Student: How does an antibody grip a site that mixes a small greasy patch with charges of both signs? The target is a Sel1 repeat family protein from Saccharospirillaceae: MTAVMFAVLNWVFHRRWLTRYRWVHDRLMRGFRRLADRGDANAQELYGFLLLHKGTDSGARATGANYLAKVAGVSRPKAAWQMYQLYRDGLTPGFAASDEKAEHYLQLAARGGHPLAEQAMAEQVSQG

The starting antibody Fv is: VH: QITLKESGPTLVKPTQTLTLTCTFSGFRLSIVNVEISWIRQPPGKALEWLASIDRDDNKYYNPSLKSRLTVTKDTSKNQVVLTMTNMDPVDTATYYCARAGIGVFQYWGQGTLVTVSS VL: DIQMTQSPSSLSTSVGDRVTITCRASQDIGDDLAWYQQKPGKAPKLLIYDADTLLSGVASRFSGSGSGTDFTFTISSLQPEDVATYFCQQYDSYPYTFGQGTKLEIK

Here is the predicted structure of the unmutated complex.
Amino acid sequence: MTAVMFAVLNWVFHRRWLTRYRWVHDRLMRGFRRLADRGDANAQELYGFLLLHKGTDSGARATGANYLAKVAGVSRPKAAWQMYQLYRDGLTPGFAASDEKAEHYLQLAARGGHPLAEQAMAEQVSQG
Amino acid sequence: QITLKESGPTLVKPTQTLTLTCTFSGFRLSIVNVEISWIRQPPGKALEWLASIDRDDNKYYNPSLKSRLTVTKDTSKNQVVLTMTNMDPVDTATYYCARAGIGVFQYWGQGTLVTVSS
Amino acid sequence: DIQMTQSPSSLSTSVGDRVTITCRASQDIGDDLAWYQQKPGKAPKLLIYDADTLLSGVASRFSGSGSGTDFTFTISSLQPEDVATYFCQQYDSYPYTFGQGTKLEIK
């Protein structure tokens, strides 16, 4: 039933006339966090991206990165692309730069059909 | 390098069934999590998505044309086949096969013009 | 079905000019919006996805913006090789749908 709860929260999330109210937004964020902590993969992806891109401190960004790390893979290529960037850049606490891990996530993103990942993989082959 | 190519008849009479084959290379549909899609474009008009088939053999059809369309794949031949029944002159278009990841079409065939006329 | 309405339908302008094309979705599609360039006799070429993300190798004069229902495609300084028809596409839900296109010409 977490899928139904996610669908309801996601529907509200895409309604600007509801989310412009701070109390709606705050409840929505708590709902996504609760679902993510329970292991809902859609919530982990959505809330992970929200924290990473909208978070104002390194703790929020690290928390977001941790959620994305749990779901990144061939079935979620946008999350895999994001993890590639995090390990490429090394700017997020807990995610120090690592060529090995960056390459791993690049391959997952490309196998998932991510356009930039596919281009990056193709460029490596042509230059090798 | 990823390539796709459409093959099939270029002239079809009204009421006949069109069968188009997309032959692709540079990847295996059984491995990469992408869709192979059929998209058509009448001369001078917008693109219209027709059907898709993905790695797991899920099939998706444009609801406006669903009763006329069948998409199948043969992974051993790297082929996807579109069948469209009861062709009409309004179906005259360039037919493309394309590969989509995350819903966007990064790789396209060259297209094949199919003319429907008596 | 999500209808994509593109504006203008055609545009004639000069080399070096800024070009703006808009695309409106009939319902909220988040940022699941792509832009394509199509030259006569050729298949479309993907330029931008997720509303604002350029593919590698696409010139930096191309950009996209917007979310929800209203999206904008911009060429900051038109070049002769940019003469083409430009289409938006939504991929929020099946059926995937395309805008009618904007034919861009040079005066």

Tutor: It must match both kinds of surface. Every structure and binding outcome here is computed, with no experiment behind it. Numbering is sequential along each chain; antibody residues are marked heavy or light, and unmarked residues are the target's.

Student: Light Tyr49 rests on His114, Pro115 and Leu116, and light Leu55 on Pro115 and Gln119. True or false: light p.Tyr49Arg + p.Leu55Ile binds about as well as the start?

Tutor: False; predicted binding is far worse. No reliable pose emerges, so contacts cannot explain why.

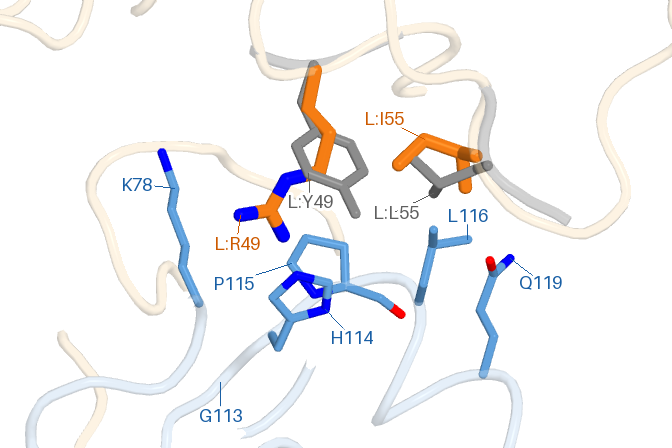
Light p.Tyr49Arg + p.Leu55Ile overlaid on the earlier pose near Pro115 and Gln119, with old side chains gray, new ones orange and target residues blue. These views use one predicted model apiece and draw its polar contacts as dashes; the text counts only contacts that most of the models share.

Student: Heavy Ile31 grazes Arg111, and heavy Gln106 lies against Pro115. Would heavy p.Ile31Met + p.Gln106Asn be a gain or a loss?

Tutor: Neither, as modelled. Heavy Met31 still only grazes Arg111, while heavy Asn106 swaps proline packing for a hydrogen bond to Glu118, perhaps an even trade.

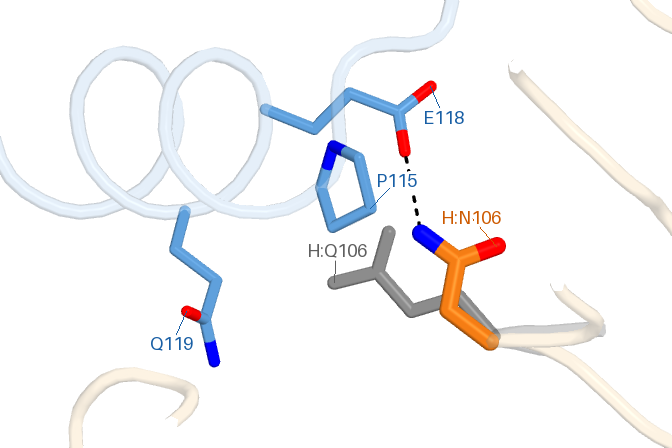
Heavy p.Gln106Asn beside Pro115 and Glu118.

Student: Heavy Asn33 touches Val74 and hydrogen-bonds to the backbones of Val74 and Arg111; heavy Val34 brushes Gly113. Should heavy p.Asn33Leu + p.Val34His be avoided?

Tutor: Yes, predicted binding drops. Heavy His34 reaches Gly113 and bonds to Glu118. Heavy Leu33 touches Val74 and Ser75 and keeps the Arg111 bond, but lacks an amide for bonding to Val74. That loss, with heavy Val32 leaving Arg111, may outweigh the gains.

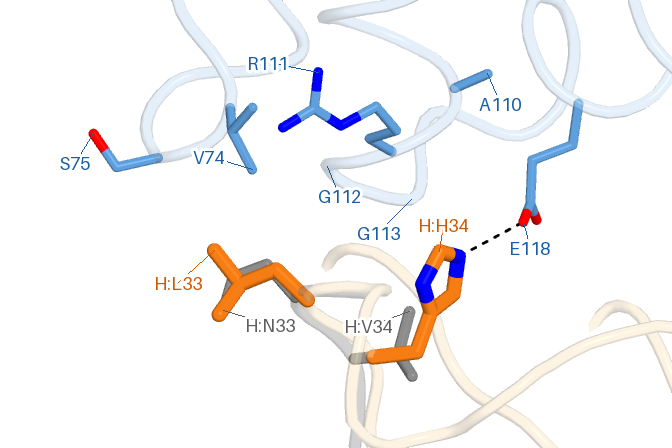
Heavy p.Asn33Leu + p.Val34His near Val74, Arg111 and Glu118.

Student: Heavy Ile102, in CDR-H3, contacts Lys78 and Pro115; light Ser56 makes a backbone hydrogen bond to Gln119. Where does heavy p.Ile102Met + light p.Ser56Thr land relative to the start?

Tutor: Above it in predicted binding, making it the running best. Flexible heavy Met102 adds Pro77 and His114, and light Thr56 adds a second bond to Gln119. Either could help, although light Asp32 loses its salt bridge to Lys78.

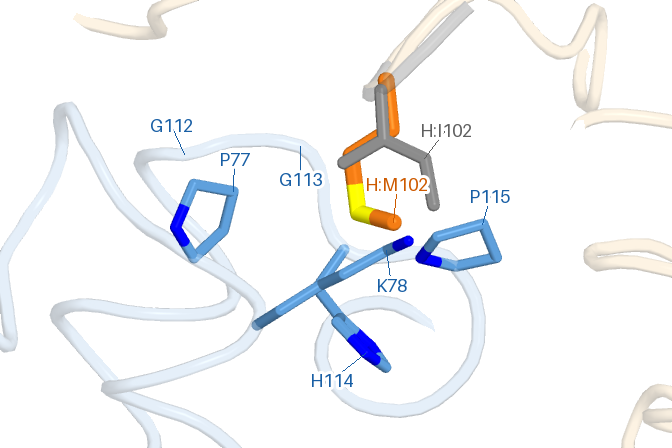
Heavy p.Ile102Met among Pro77, Lys78, His114 and Pro115.

Student: Light Tyr49 now contacts Pro115 and Leu116, and light Leu55 contacts Gln119. Characterise the effect of light p.Tyr49Leu + p.Leu55Trp.

Tutor: Unfavourable: modelled binding suffers. Light Leu49 keeps both contacts, but light Trp55 leaves Gln119 for that same pair. Its bulk may disturb the fit, since two hydrogen bonds elsewhere and light Asp50's bridge to Lys78 vanish.

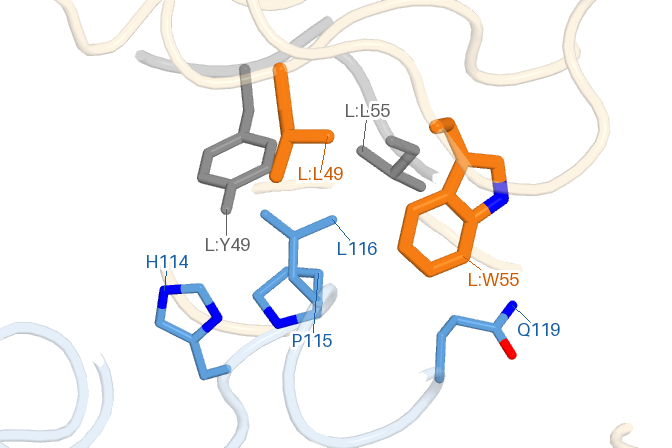
Light p.Tyr49Leu + p.Leu55Trp near Pro115, Leu116 and Gln119.

Student: Heavy Val32 leans on Arg111, and light Thr56 bonds twice to Gln119. Is heavy p.Val32Ala + light p.Thr56Ser predicted to bind more strongly?

Tutor: No, it appears far weaker. Both side chains shrink, but without a trustworthy pose the cause stays open.

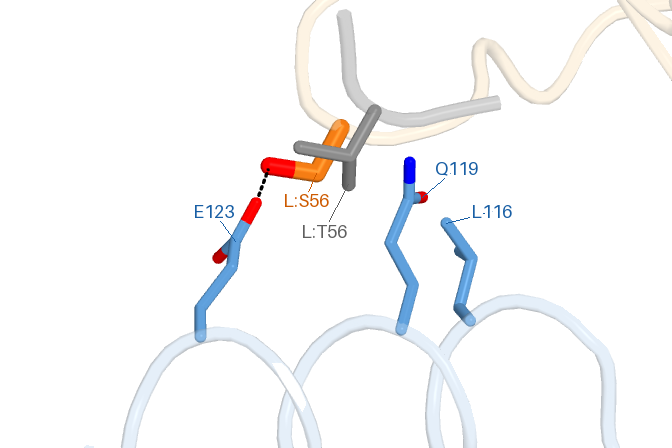
Light p.Thr56Ser beside Leu116 and Gln119.

Student: Heavy Arg28 has no lasting target contact; light Tyr49, a framework residue, meets Pro115 and Leu116. True or false: heavy p.Arg28Ser + light p.Tyr49Ile and the running best bind about equally?

Tutor: False; it is predicted to bind better, and both mutations carry forward. Heavy Ser28 stays unengaged, and light Ile49 touches only Pro115. Heavy Met102 leaves Lys78, but heavy Val104 gains Pro115, light Asp28 gains His14, and light Asp31 bridges to Lys78. The smaller isoleucine may let neighbours settle closer, though neither mutation is tested alone.

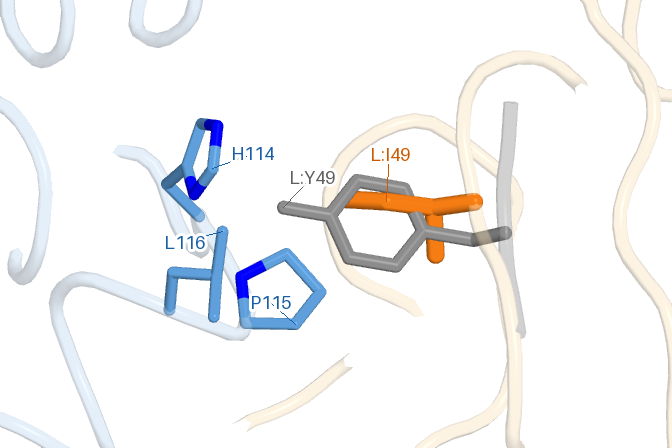
Light p.Tyr49Ile beside His114, Pro115 and Leu116.

Student: In CDR-H1, heavy Leu29 lacks a stable contact, while heavy Val32 meets Arg111. Would heavy p.Leu29Phe + p.Val32Tyr be a gain or a loss?

Tutor: A predicted gain, and the new running best. Heavy Tyr32 covers Ala110 and Arg111, heavy Ile31 settles on Arg111, and heavy Met102 regains Lys78, though heavy Asn33 loses its Val74 bond. A broad ring plausibly suits arginine's long side chain; heavy Phe29, still unengaged, might shape the loop.

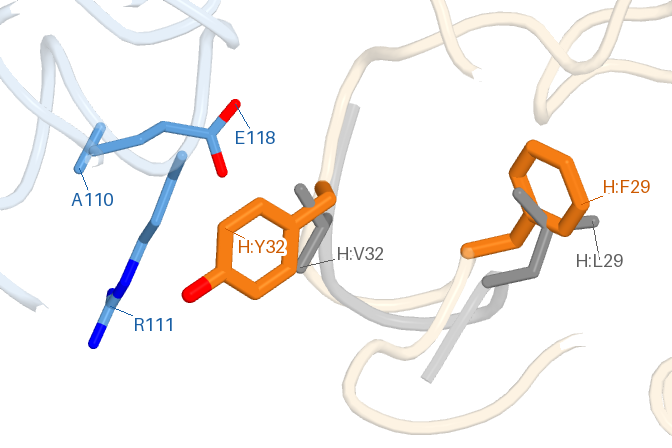
Heavy p.Leu29Phe + p.Val32Tyr with Ala110 and Arg111.

Student: With heavy Tyr32 on Ala110 and Arg111, and light Ile49 on Pro115, should heavy p.Tyr32Ala + light p.Ile49Tyr be avoided?

Tutor: Yes, computed binding drops. Heavy Ala32 hardly reaches Arg111. Light Tyr49 recovers Leu116, but heavy Val104 and light Leu46 leave Pro115, and light Asp31's bridge breaks. Alanine may be too small and tyrosine too large for their places.

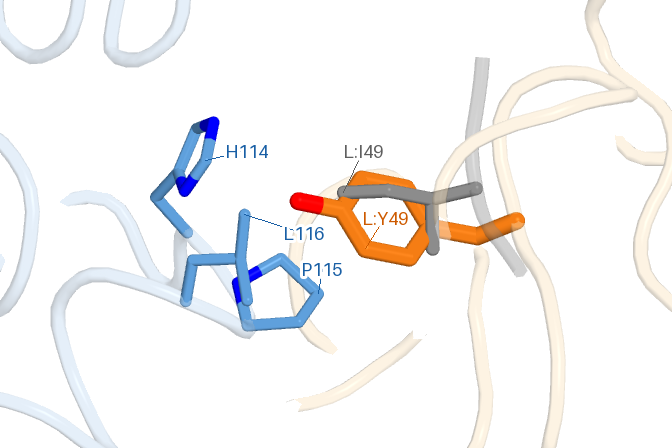
Light p.Ile49Tyr beside Pro115 and Leu116.

Student: Heavy Arg99 forms a salt bridge with Glu118, as light Asp31 does with Lys78. Where does heavy p.Arg99Tyr + light p.Asp31Gly land relative to the running best?

Tutor: On par in the predictions, so it is not kept. Both bridges go, but heavy Ile2 and heavy Gln106 meet Glu118, and heavy Met102 meets Gly113. That packing may compensate, and salt bridges often net little because their charges must shed water.

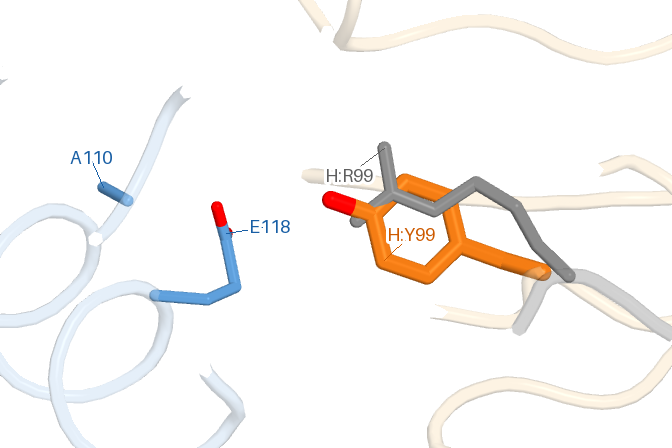
Heavy p.Arg99Tyr near Ala110 and Glu118.

Student: Heavy Ile31 and heavy Tyr32 both touch Arg111, the latter also Ala110. Characterise the effect of heavy p.Ile31Asp + p.Tyr32Glu.

Tutor: Unfavourable: expected binding suffers. Neither acid pairs with Arg111. Heavy Asp31 merely skims it, and heavy Glu32 sits near Glu118, so repulsion probably compounds the lost packing.

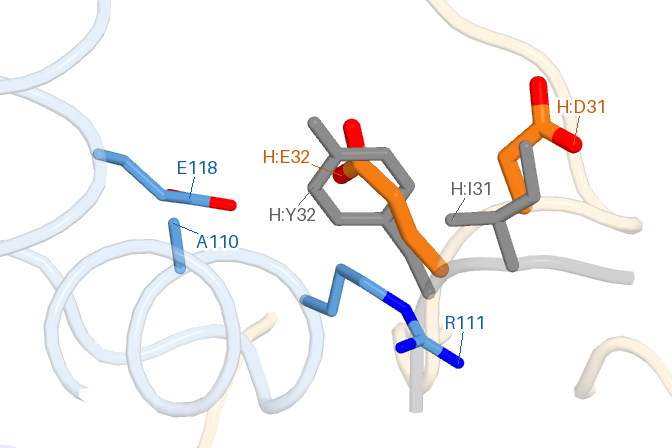
Heavy p.Ile31Asp + p.Tyr32Glu near Arg111 and Glu118.

Student: Heavy Ile31 rests on Arg111, and heavy Gly101 just reaches Gly113. Is heavy p.Ile31Met + p.Gly101Glu predicted to bind more strongly?

Tutor: No, it appears far weaker. Heavy Met31 makes a backbone bond to Arg111, but heavy Glu101 presses on Gly113 and Pro115 near the like-charged Glu118, and the pose shifts. Glutamate is the likelier cause, since this methionine featured in an earlier neutral step.

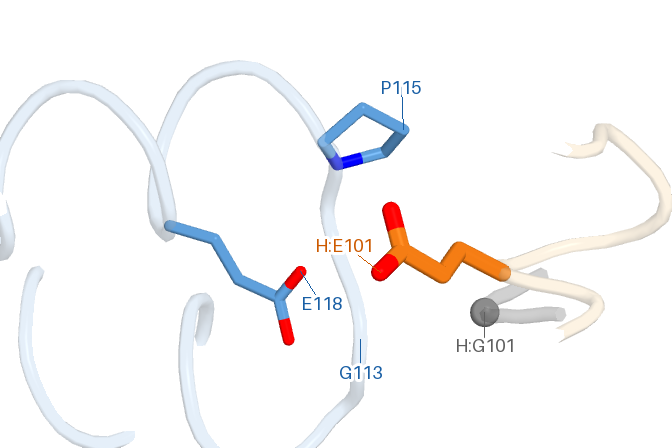
Heavy p.Gly101Glu among Gly113, Pro115 and Glu118.

Student: Light Leu55 spans Pro115 and Gln119, and light Thr56 bonds to Gln119. True or false: light p.Leu55His + p.Thr56Ile and the running best bind about equally?

Tutor: False; modelled binding is far worse. Both new residues touch Gln119, but the two hydrogen bonds disappear, and neither light His55 nor light Leu46 holds Pro115. Polar and greasy groups seem to have been swapped against the site's preference.

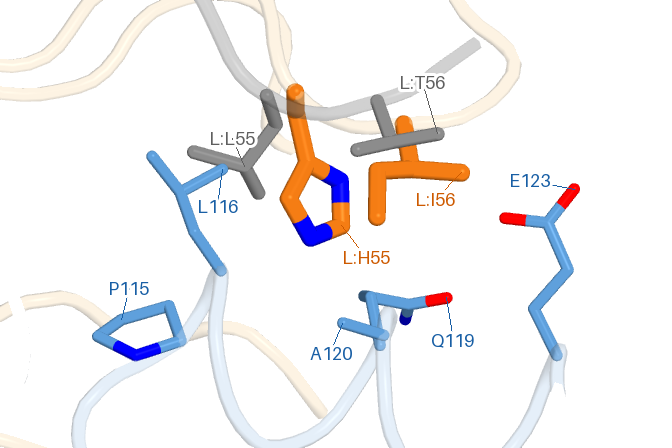
Light p.Leu55His + p.Thr56Ile near Pro115 and Gln119.

Student: Heavy Ile31 contacts Arg111; heavy Asn33 touches Val74 and pairs backbones with Arg111. Would heavy p.Ile31Thr + p.Asn33Gly be a gain or a loss?

Tutor: A predicted loss. Heavy Thr31 only brushes Arg111, and heavy Gly33 only Gly112. Smaller residues offer less surface, and glycine's flexibility may explain the missing backbone bond.

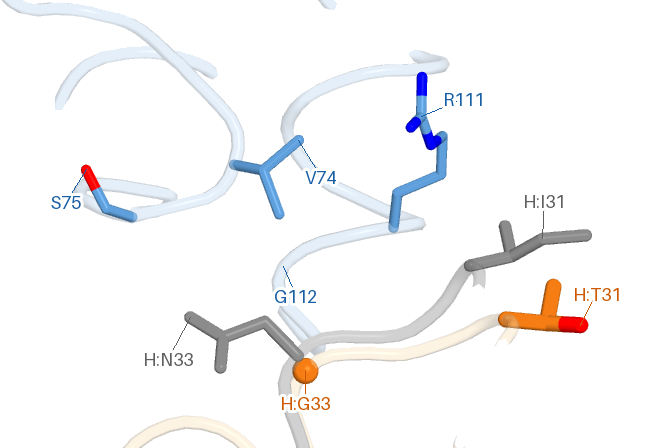
Heavy p.Ile31Thr + p.Asn33Gly near Val74, Arg111 and Gly112.

Student: Again heavy Asn33 holds Val74 and Arg111, and heavy Gly101 skims Gly113. Should heavy p.Asn33Ile + p.Gly101Ser be avoided?

Tutor: Yes, predicted binding drops sharply. Heavy Ile33 keeps both contacts and heavy Ser101 bonds to Gly113's backbone, so local contacts do not explain it. However, heavy Val104 and light Leu46 lose Pro115, as with heavy Glu101, suggesting little room for a side chain there.

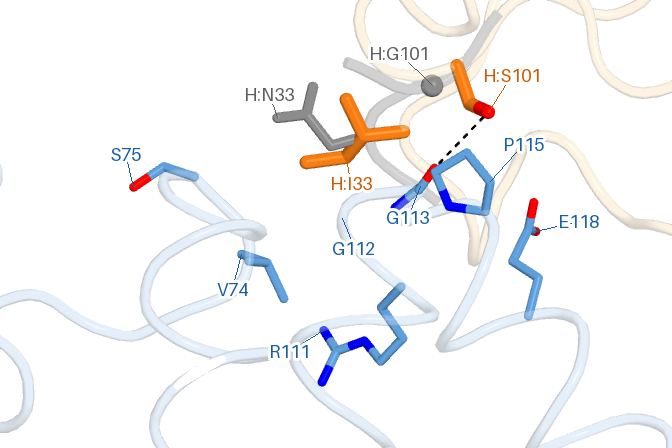
Heavy p.Asn33Ile + p.Gly101Ser near Val74, Gly113 and Pro115.

Student: Heavy Tyr107 grazes Glu118, and light Asp32 again bridges to Lys78. Where does heavy p.Tyr107Lys + light p.Asp32Trp land relative to the running best?

Tutor: Below it, as computed. Heavy Lys107 finds no stable partner, light Trp32 scarcely meets Lys78, and heavy Met102 slips off that lysine. Losing both charge pairing and packing there probably matters.

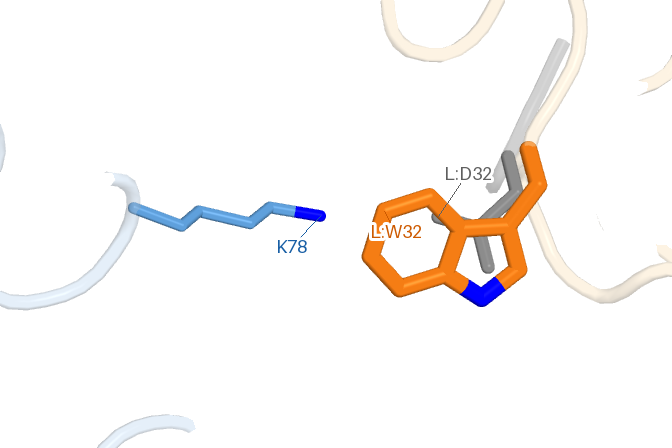
Light p.Asp32Trp beside Lys78.

Student: Which design is best overall?

Tutor: The one carrying heavy p.Arg28Ser + p.Leu29Phe + p.Val32Tyr + p.Ile102Met and light p.Tyr49Ile + p.Ser56Thr. It is predicted to bind far better than the start, with a confidently modelled interface: VH: QITLKESGPTLVKPTQTLTLTCTFSGFSFSIYNVEISWIRQPPGKALEWLASIDRDDNKYYNPSLKSRLTVTKDTSKNQVVLTMTNMDPVDTATYYCARAGMGVFQYWGQGTLVTVSS VL: DIQMTQSPSSLSTSVGDRVTITCRASQDIGDDLAWYQQKPGKAPKLLIIDADTLLTGVASRFSGSGSGTDFTFTISSLQPEDVATYFCQQYDSYPYTFGQGTKLEIK

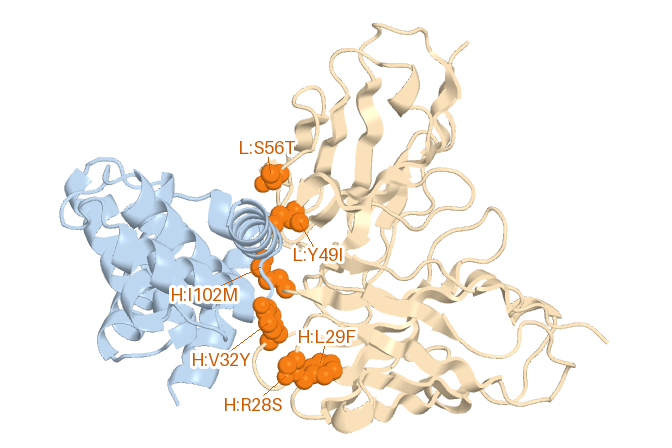
The final complex, with target pale blue, antibody pale orange and side chains differing from the start as orange spheres.

Student: What does this target want from a binder?

Tutor: The predictions favour aliphatic side chains around Pro115, from heavy Val104 and light Leu46, Ile49 and Leu55, with heavy Gln106 bonding to its backbone. They favour broad packing on Arg111 from heavy Ile31 and heavy Tyr32, backbone pairing from heavy Asn33, and a small hydrogen-bonding residue, light Thr56, at Gln119. Lys78 takes flexible heavy Met102 and acids at light 31, 32 and 50, though light Asp31 and heavy Arg99 appear replaceable together.

They disfavour acids near Glu118, side chains at heavy 101, shrinking heavy 31 to 33, rings at light 55, and losing the Gln119 bonds. Because every step pairs two mutations, each single-position preference remains an inference.